# Redesigning an antibody Fv against a carrier domain-containing protein

The target is a carrier domain-containing protein, whose residues appear without a prefix: MNDLEKELAALMIGELNLEDIQLDALTADTPLYGEGFGLDSIDILEVALLISKKYGFELRSGDPDNQKIFASLGSLAAYVAEHRTR

The starting Fv, with heavy (H:) and light (L:) chains each numbered sequentially: VH: EVQLVQSGAEVKKPGSSVKVSCKASGGDFSRHPISWVRQAPGQGLEWMGAIFPVLYLINYAQKFQGRVTITADESTSTAYMELSSLRSEDTAVYYCARDVDPDYNIGYWGQGTLVTVSS VL: NFMLTQPHSVSESPGKTVTISCTRSSGSFDDKYVQWYQQRPGSAPTTVIYEANKRPSGVPDRFSGSIDSSSNSASLTISGLKTEDEADYYCQSLDKKTQRAIFGGGTKLTVL

Structure prediction before any mutation:
């Protein structure tokens, strides 16, 4: 995992109190949804809003591309790296 | 205050497709998952899938994987369910619902859409 | 995925109390993801219990819900039964790992 992926994983684990997730077991391919981080839809929205505020970009509500963005730790990190303003 | 209004009843031939709409009013459409649930005559409720519009997260029941397509349009506050390769056993009332989101005290169901598949 | 099993039918007299069970086949219930729906003939379902034990506005307090971890079951309890309570009742939960809703098979309540 690159530095941003590690940062995002730690943020999600801390903010959502994911006590069963160990940072050193994660990869860029780890899904946010279902079997990876085990997030439900509301959890992912909370992450999305938090990350949008922290890194200074706007979430594109209702965009079908969001499925790809929020698919995995790596896809989320790549999007943040490309669109962050802070 | 939330209302879910579905498109009208349809009669379809086997092998065709149907697309049912569900227009939401009186709420924040984007931040609530919309489920699709069907009920064949004399049978129980069967969950088909759901969409979370803001993130466009879509989940399908395993039984319908490959035949069902669920979409949403925030600009019209409307969700859609399309079921392809229709068979007679797909004859059912199809409901949209916003009661699979436990963070909100809302149990809203659309009025239902009867889809009849007959030759 | 897990399954939710309900009795096919229950019956009881007006003024009495009935309990409808919903047994989960594997894993434990999470209160956040337990709903109960009432469906009268010819009508859309309506929510009578959400988050295991909460009532939507307009649902009488004679409707209550609970979870029993020892039997891994959820229950809908209706006290002071009225003839208008005669309906089909469905429990529903969420498989959080797959984000799939799971419905019970339904229970027909007859008020005799």

All structures and shifts in binding described here are computed predictions, not laboratory measurements.

## H:S30->N + H:N59->P

H:S30 grazes target S61, while H:N59 rests against target Y33 and hydrogen-bonds to it. What happens with asparagine and proline in their places?

The modelled interface deteriorates sharply, and the starting Fv remains the incumbent, the best design so far. No reliable pose emerges. Proline lacks asparagine's hydrogen-bonding side chain and restricts the backbone, which may contribute.

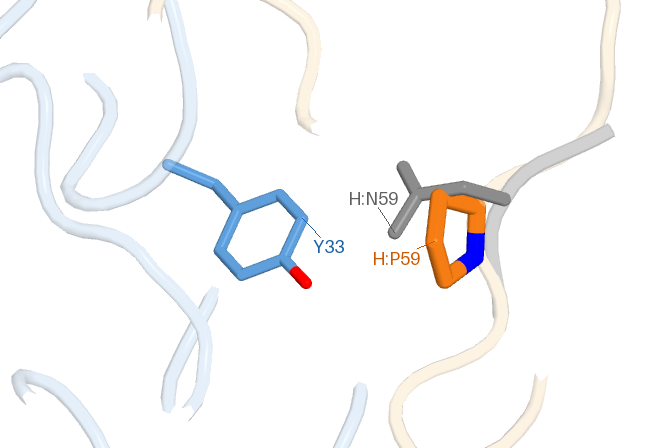
H:N59->P beside Y33, with the old side chain gray, the new one orange and the target blue. Dashes in these pictures mark polar contacts in a single prediction; the text counts only contacts that most of the models share.

## H:D101->W + L:Q99->M

H:D101 has no lasting contact; L:Q99 lies against Y33 and D40 and hydrogen-bonds to the L39 backbone. Do less polar residues suit these positions?

The modelled interface improves, making this design the incumbent. L:M99 covers Y33, G34 and D40, while H:W101 finds no steady partner. Backbone hydrogen bonds appear from H:L55 to Q67 and from L:K97 to E35. Flexible methionine may fit this patch better, though either change could be responsible.

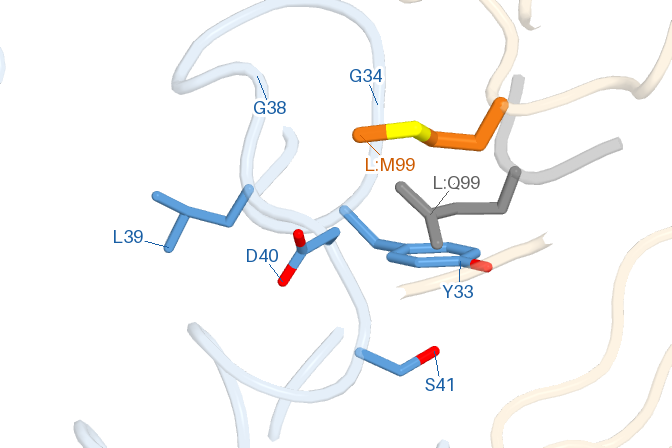
L:Q99->M among target Y33, G34, L39 and D40.

## H:S30->Y + H:D103->H + L:M99->L

H:S30 brushes S61, H:D103 brushes D40, and L:M99 covers Y33, G34 and D40. How do two rings and a branched chain fare?

The modelled interface deteriorates greatly, and the incumbent stays. With no dependable pose, contacts cannot explain the loss.

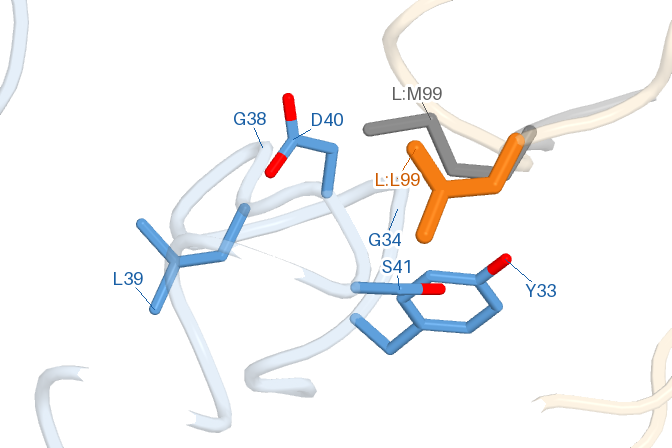
L:M99->L laid onto the earlier design's pose, near target Y33, G34 and D40.

## H:F52->N + H:P53->N

In CDR-H2, H:F52 presses against S41 and L45, and H:P53 just reaches G62. What does a pair of asparagines do?

The modelled interface deteriorates, so neither is kept. H:N52 hydrogen-bonds to S41 but leaves L45, and H:N53 forms a backbone hydrogen bond with G62. The added bonds probably fail to repay the loss of aromatic packing or of proline's rigidity.

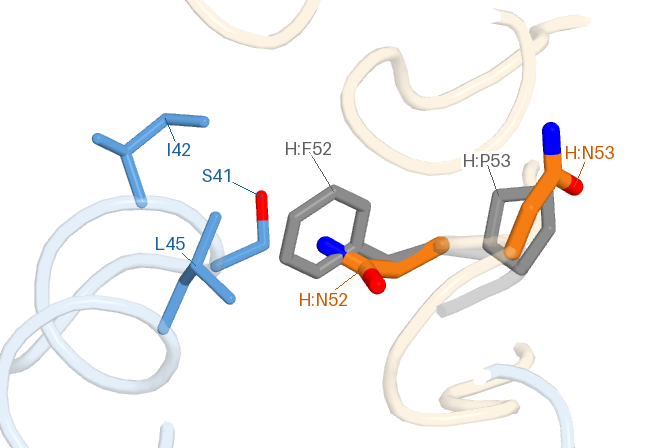
H:F52->N + H:P53->N with target S41, I42 and L45.

## H:F52->Y + H:Y56->F + L:K97->R

H:F52 meets S41 and L45, H:Y56 lies on D63 and P64, and L:K97 bonds to E35 backbone to backbone. Do three conservative changes matter?

The modelled interface deteriorates severely, and all are dropped. No trustworthy pose shows why, but chemical similarity evidently guarantees little.

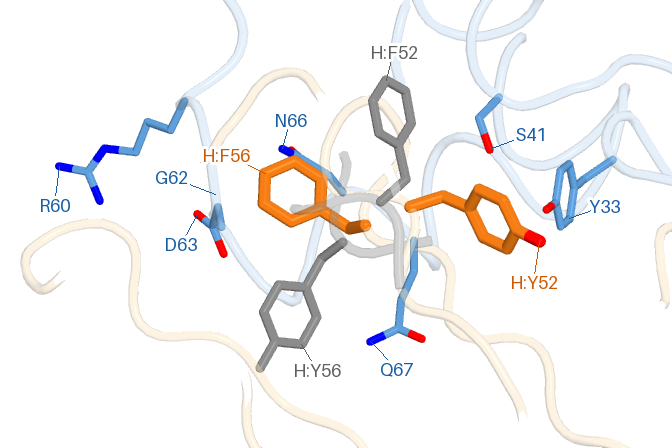
H:F52->Y + H:Y56->F laid onto the earlier design's pose, with target S41, D63 and Q67.

## H:P102->A + H:D103->E + H:Y104->R

In CDR-H3, H:P102 leans on I42, H:D103 skims D40, and H:Y104 hydrogen-bonds to Y33. What comes of rewriting this stretch?

The modelled interface holds about level, leaving the incumbent in place. H:R104 forms salt bridges with D40 and D43 and contacts I42, H:E103 hydrogen-bonds to S41, and H:A102 makes only glancing contacts. However, L:K32 loses its D40 salt bridge and H:L55 leaves L45, so gains and losses may cancel.

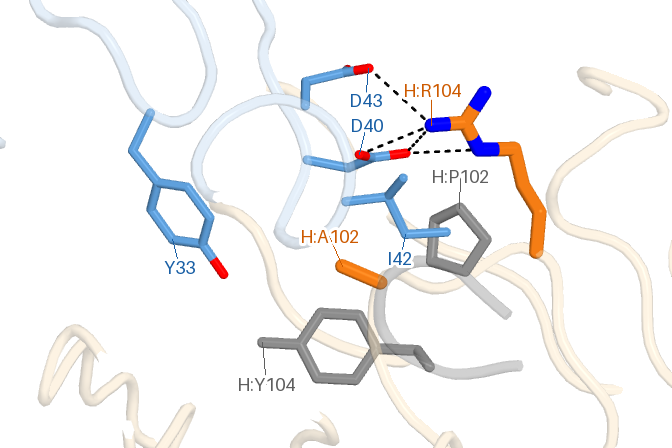
H:P102->A + H:Y104->R near target D40, I42 and D43, with the old binder laid onto the new pose.

## H:V54->T + L:Y33->R + L:K96->R

H:V54 touches S61, and its backbone bonds to G62 and N66. L:Y33 hydrogen-bonds to D40, and L:K96 grazes G34, E35 and G38. How does this surface take a hydroxyl and two arginines?

The modelled interface deteriorates, and the incumbent stands. L:R33 gains a salt bridge to D40 as L:K32 loses one, which may be merely a trade. H:T54 keeps the backbone bonds but not the S61 contact, and H:F52 leaves L45, so poorer packing is a plausible cause.

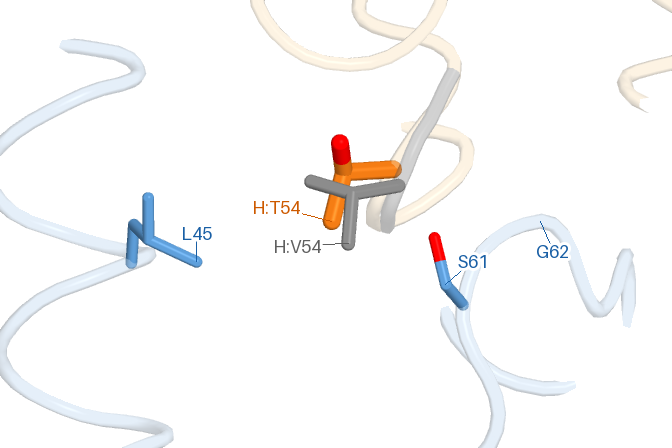
H:V54->T beside target L45, S61 and G62.

## H:P53->R + H:P102->G + L:M99->K

H:P53 skims G62, H:P102 meets I42, and L:M99 covers Y33, G34 and D40. What if both prolines go and two positive charges arrive?

The modelled interface deteriorates steeply, and the design is discarded. Its pose is uncertain, so contacts offer no explanation, although removing prolines could loosen both loops.

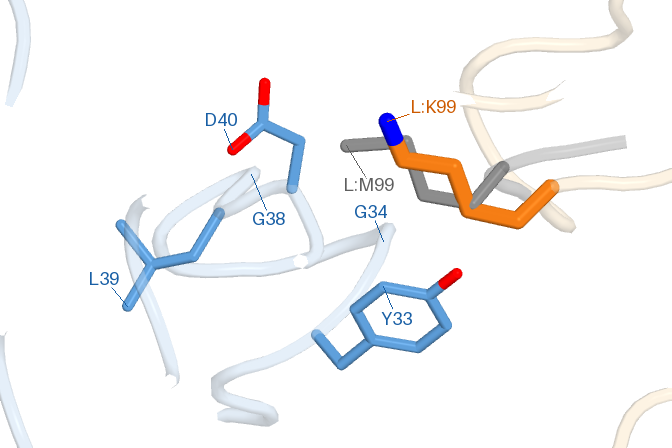
L:M99->K with target Y33, G34 and D40.

## H:P33->Q + H:W101->Y

H:P33, in CDR-H1, only just reaches S41, and H:W101 has no steady partner. What do glutamine and a smaller aromatic ring bring?

The modelled interface improves, and this design becomes the incumbent. H:Q33 hydrogen-bonds to S41, and H:Y101 takes over from H:P102 against I42. H:V54 also gains contact with L45. An amide for serine and a ring for isoleucine are both plausible matches, but their contributions cannot be separated.

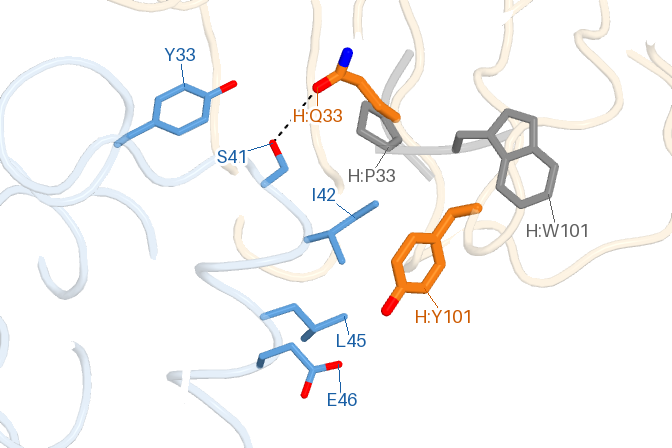
H:P33->Q + H:W101->Y near target S41, I42 and L45.

## H:F52->R + H:Y101->V

H:F52 sits against S41 and L45, and H:Y101 against I42. How do arginine and valine compare with these rings?

The modelled interface deteriorates, so the rings stay. H:R52 hydrogen-bonds to S41 and reaches I42 but misses L45, while H:V101 has no stable contact. H:R31 also leaves L45, and H:Q33 loses its S41 bond. Uncovering hydrophobic L45 probably accounts for part of the cost.

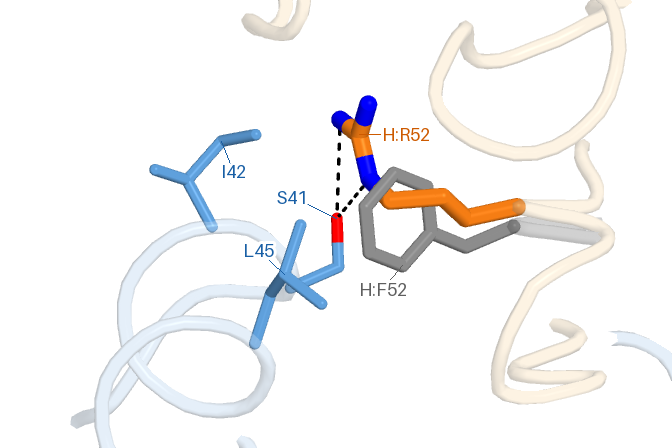
H:F52->R beside target S41, I42 and L45.

## H:V54->D + H:Y104->A

H:V54 nestles against L45 and S61, with backbone bonds to G62 and N66; H:Y104 now lacks a steady contact. What follows from charging one and trimming the other?

The modelled interface deteriorates sharply, and the incumbent remains. H:D54 hydrogen-bonds to S61 and keeps the G62 bond, but loses L45 and N66. H:A104 has no lasting partner. A carboxylate is costly to strip of water beside a leucine, making aspartate the likelier culprit.

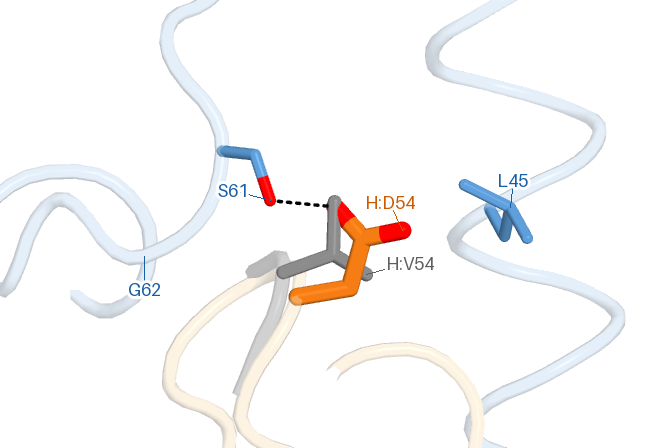
H:V54->D with target L45, S61 and G62.

## H:Y104->F + L:M99->R

H:Y104 has no regular partner, while L:M99 spans Y33, G34 and D40. Does removing a hydroxyl and adding a charge near D40 shift the balance?

The modelled interface is essentially unchanged, and neither change is adopted. H:F104 grazes Y33. L:R99 covers the same residues as methionine without forming a salt bridge, suggesting that a long, flexible chain is what fits here.

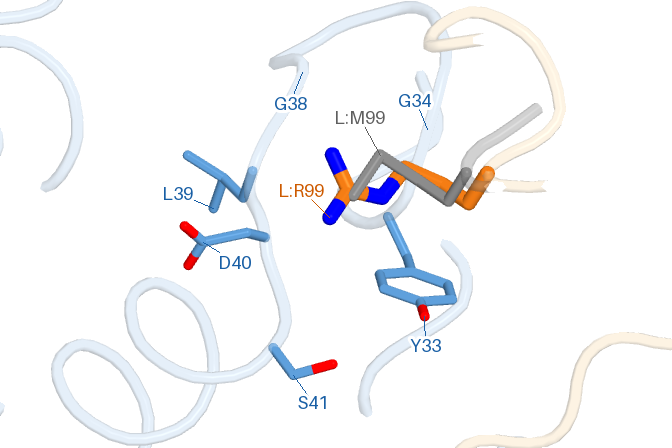
L:M99->R among target Y33, G34 and D40.

## H:Y104->L + L:K97->H

H:Y104 still lacks a firm contact, and L:K97 holds E35 through their backbones. What difference do leucine and histidine make?

The modelled interface stays much the same, and the incumbent is retained. H:L104 remains unengaged, while L:H97 keeps the backbone bond and also rests on E35. That bond needs no particular side chain, which may explain the tolerance.

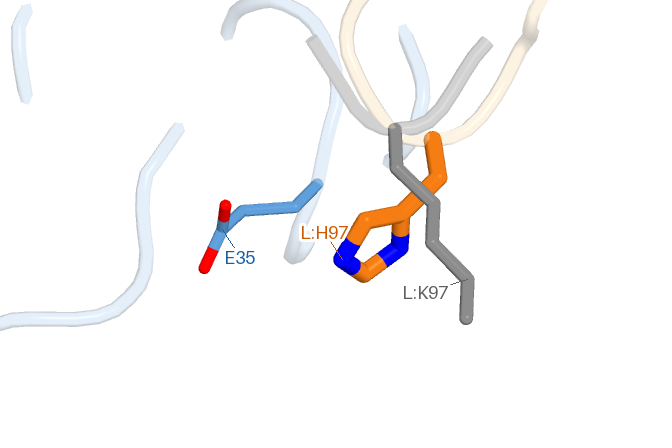
L:K97->H beside target E35.

## H:F52->H + H:V54->N

H:F52 and H:V54 share L45 and touch S41 and S61 respectively. How do polar residues of roughly similar size perform?

The modelled interface deteriorates greatly, and both are rejected. H:H52 retains only S41. H:N54 keeps L45 and the backbone bonds and adds a hydrogen bond to S61, yet H:Q33 and L:Y33 lose their bonds to S41 and D40. Polar groups around L45 again look like a poor match.

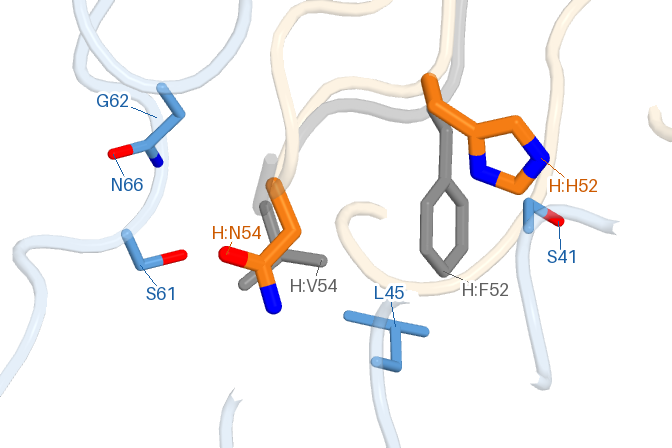
H:F52->H + H:V54->N with target S41, L45, S61 and G62.

## H:S30->L + H:Y101->D

H:S30 lightly touches S61, and H:Y101 lies on I42. What happens with leucine at the first position and the original aspartate at the second?

The incumbent survives, as the modelled interface deteriorates. H:L30 merely brushes S61 and G62, and framework residue H:E74 loses its hold on S61. H:D101 gives up I42, although H:P102 moves onto it. Either local loss could matter.

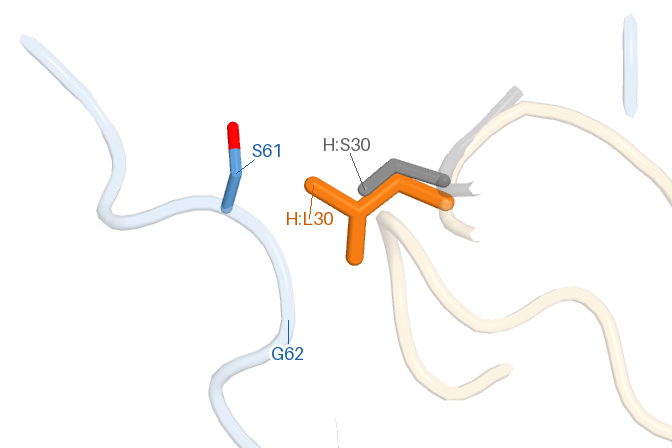
H:S30->L near target S61 and G62.

## H:F52->N + H:L55->T + L:M99->N

H:F52 contacts S41 and L45; H:L55 sits among I44, L45 and F70, with a backbone bond to Q67; L:M99 covers Y33, G34 and D40. What if all three become smaller and polar?

The modelled interface deteriorates severely, and nothing carries forward. H:N52 loses L45, H:T55 loses F70 and Q67, and L:N99 loses G34 and D40. New hydrogen bonds to S41, L39 and Y33 apparently cannot replace so much packing.

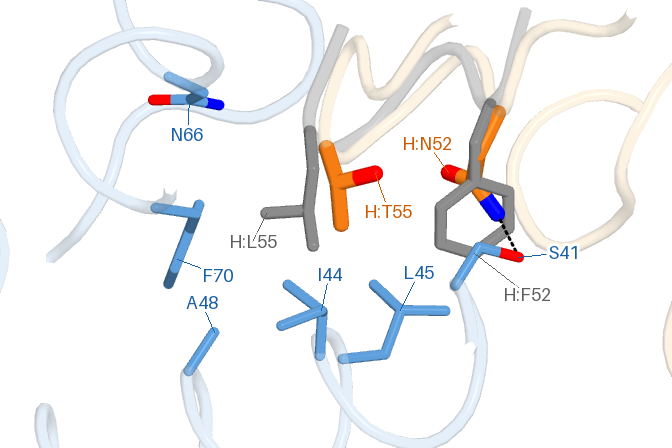
H:F52->N + H:L55->T among target S41, I44, L45 and F70.

## H:I58->T + H:P102->H + L:L94->V

H:I58 grazes Q67, while neither H:P102 nor L:L94 has a steady contact. What do two polar residues and a shorter aliphatic one offer?

The modelled interface improves, giving a new incumbent. H:T58 hydrogen-bonds to Q67 and H:H102 to D40, while L:V94 stays unengaged. H:Y56 gains a backbone bond to Q67 and H:D103 a bond to Y33, though L:K32 loses its D40 salt bridge. Together the changes probably help by adding polar partners without sacrificing hydrophobic packing.

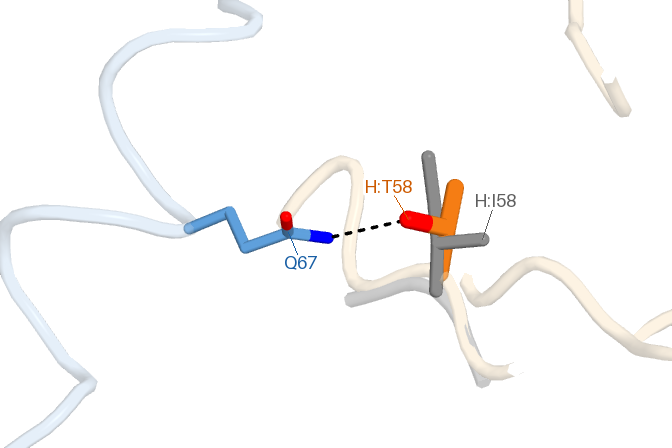
H:I58->T beside target Q67.

## What this target wants from a binder

This incumbent is the best design overall, with a modelled interface greatly improved over the start. It carries H:P33->Q + H:I58->T + H:D101->Y + H:P102->H + L:L94->V + L:Q99->M.

Its sequence is: VH: EVQLVQSGAEVKKPGSSVKVSCKASGGDFSRHQISWVRQAPGQGLEWMGAIFPVLYLTNYAQKFQGRVTITADESTSTAYMELSSLRSEDTAVYYCARDVYHDYNIGYWGQGTLVTVSS VL: NFMLTQPHSVSESPGKTVTISCTRSSGSFDDKYVQWYQQRPGSAPTTVIYEANKRPSGVPDRFSGSIDSSSNSASLTISGLKTEDEADYYCQSVDKKTMRAIFGGGTKLTVL

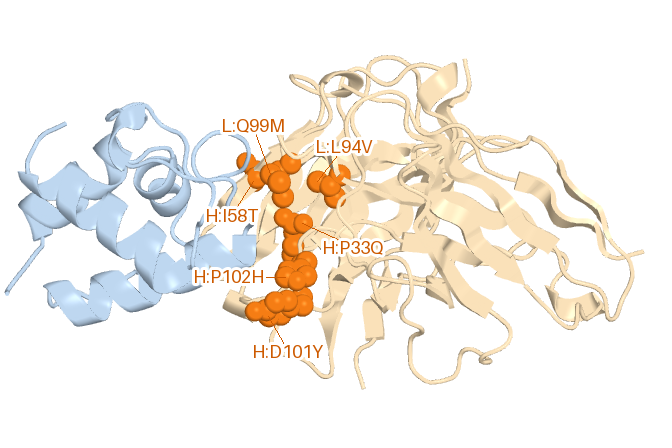
The final complex, with the target pale blue, the binder pale orange and side chains that differ from the start as orange spheres.

Because every design combines changes, preferences at single positions are inferences. The predictions favor a hydrophobic CDR-H2 center, with H:F52, H:V54 and H:L55 around target L45, and H:L55 also reaching I44 and F70. Backbone bonds to G62, N66 and Q67 secure this loop. Alongside it, they favor tyrosine at H:101 against I42 and a long, flexible side chain at L:99 across Y33, G34 and D40.

Polar groups are favored where the old residue contributes little contact, as with H:T58 toward Q67 and H:H102 toward D40, while H:104 accepts several side chains. The predictions argue against polar or charged replacements in the hydrophobic center, even when they add hydrogen bonds, and show no net benefit from designs that swap one salt bridge to D40 for another.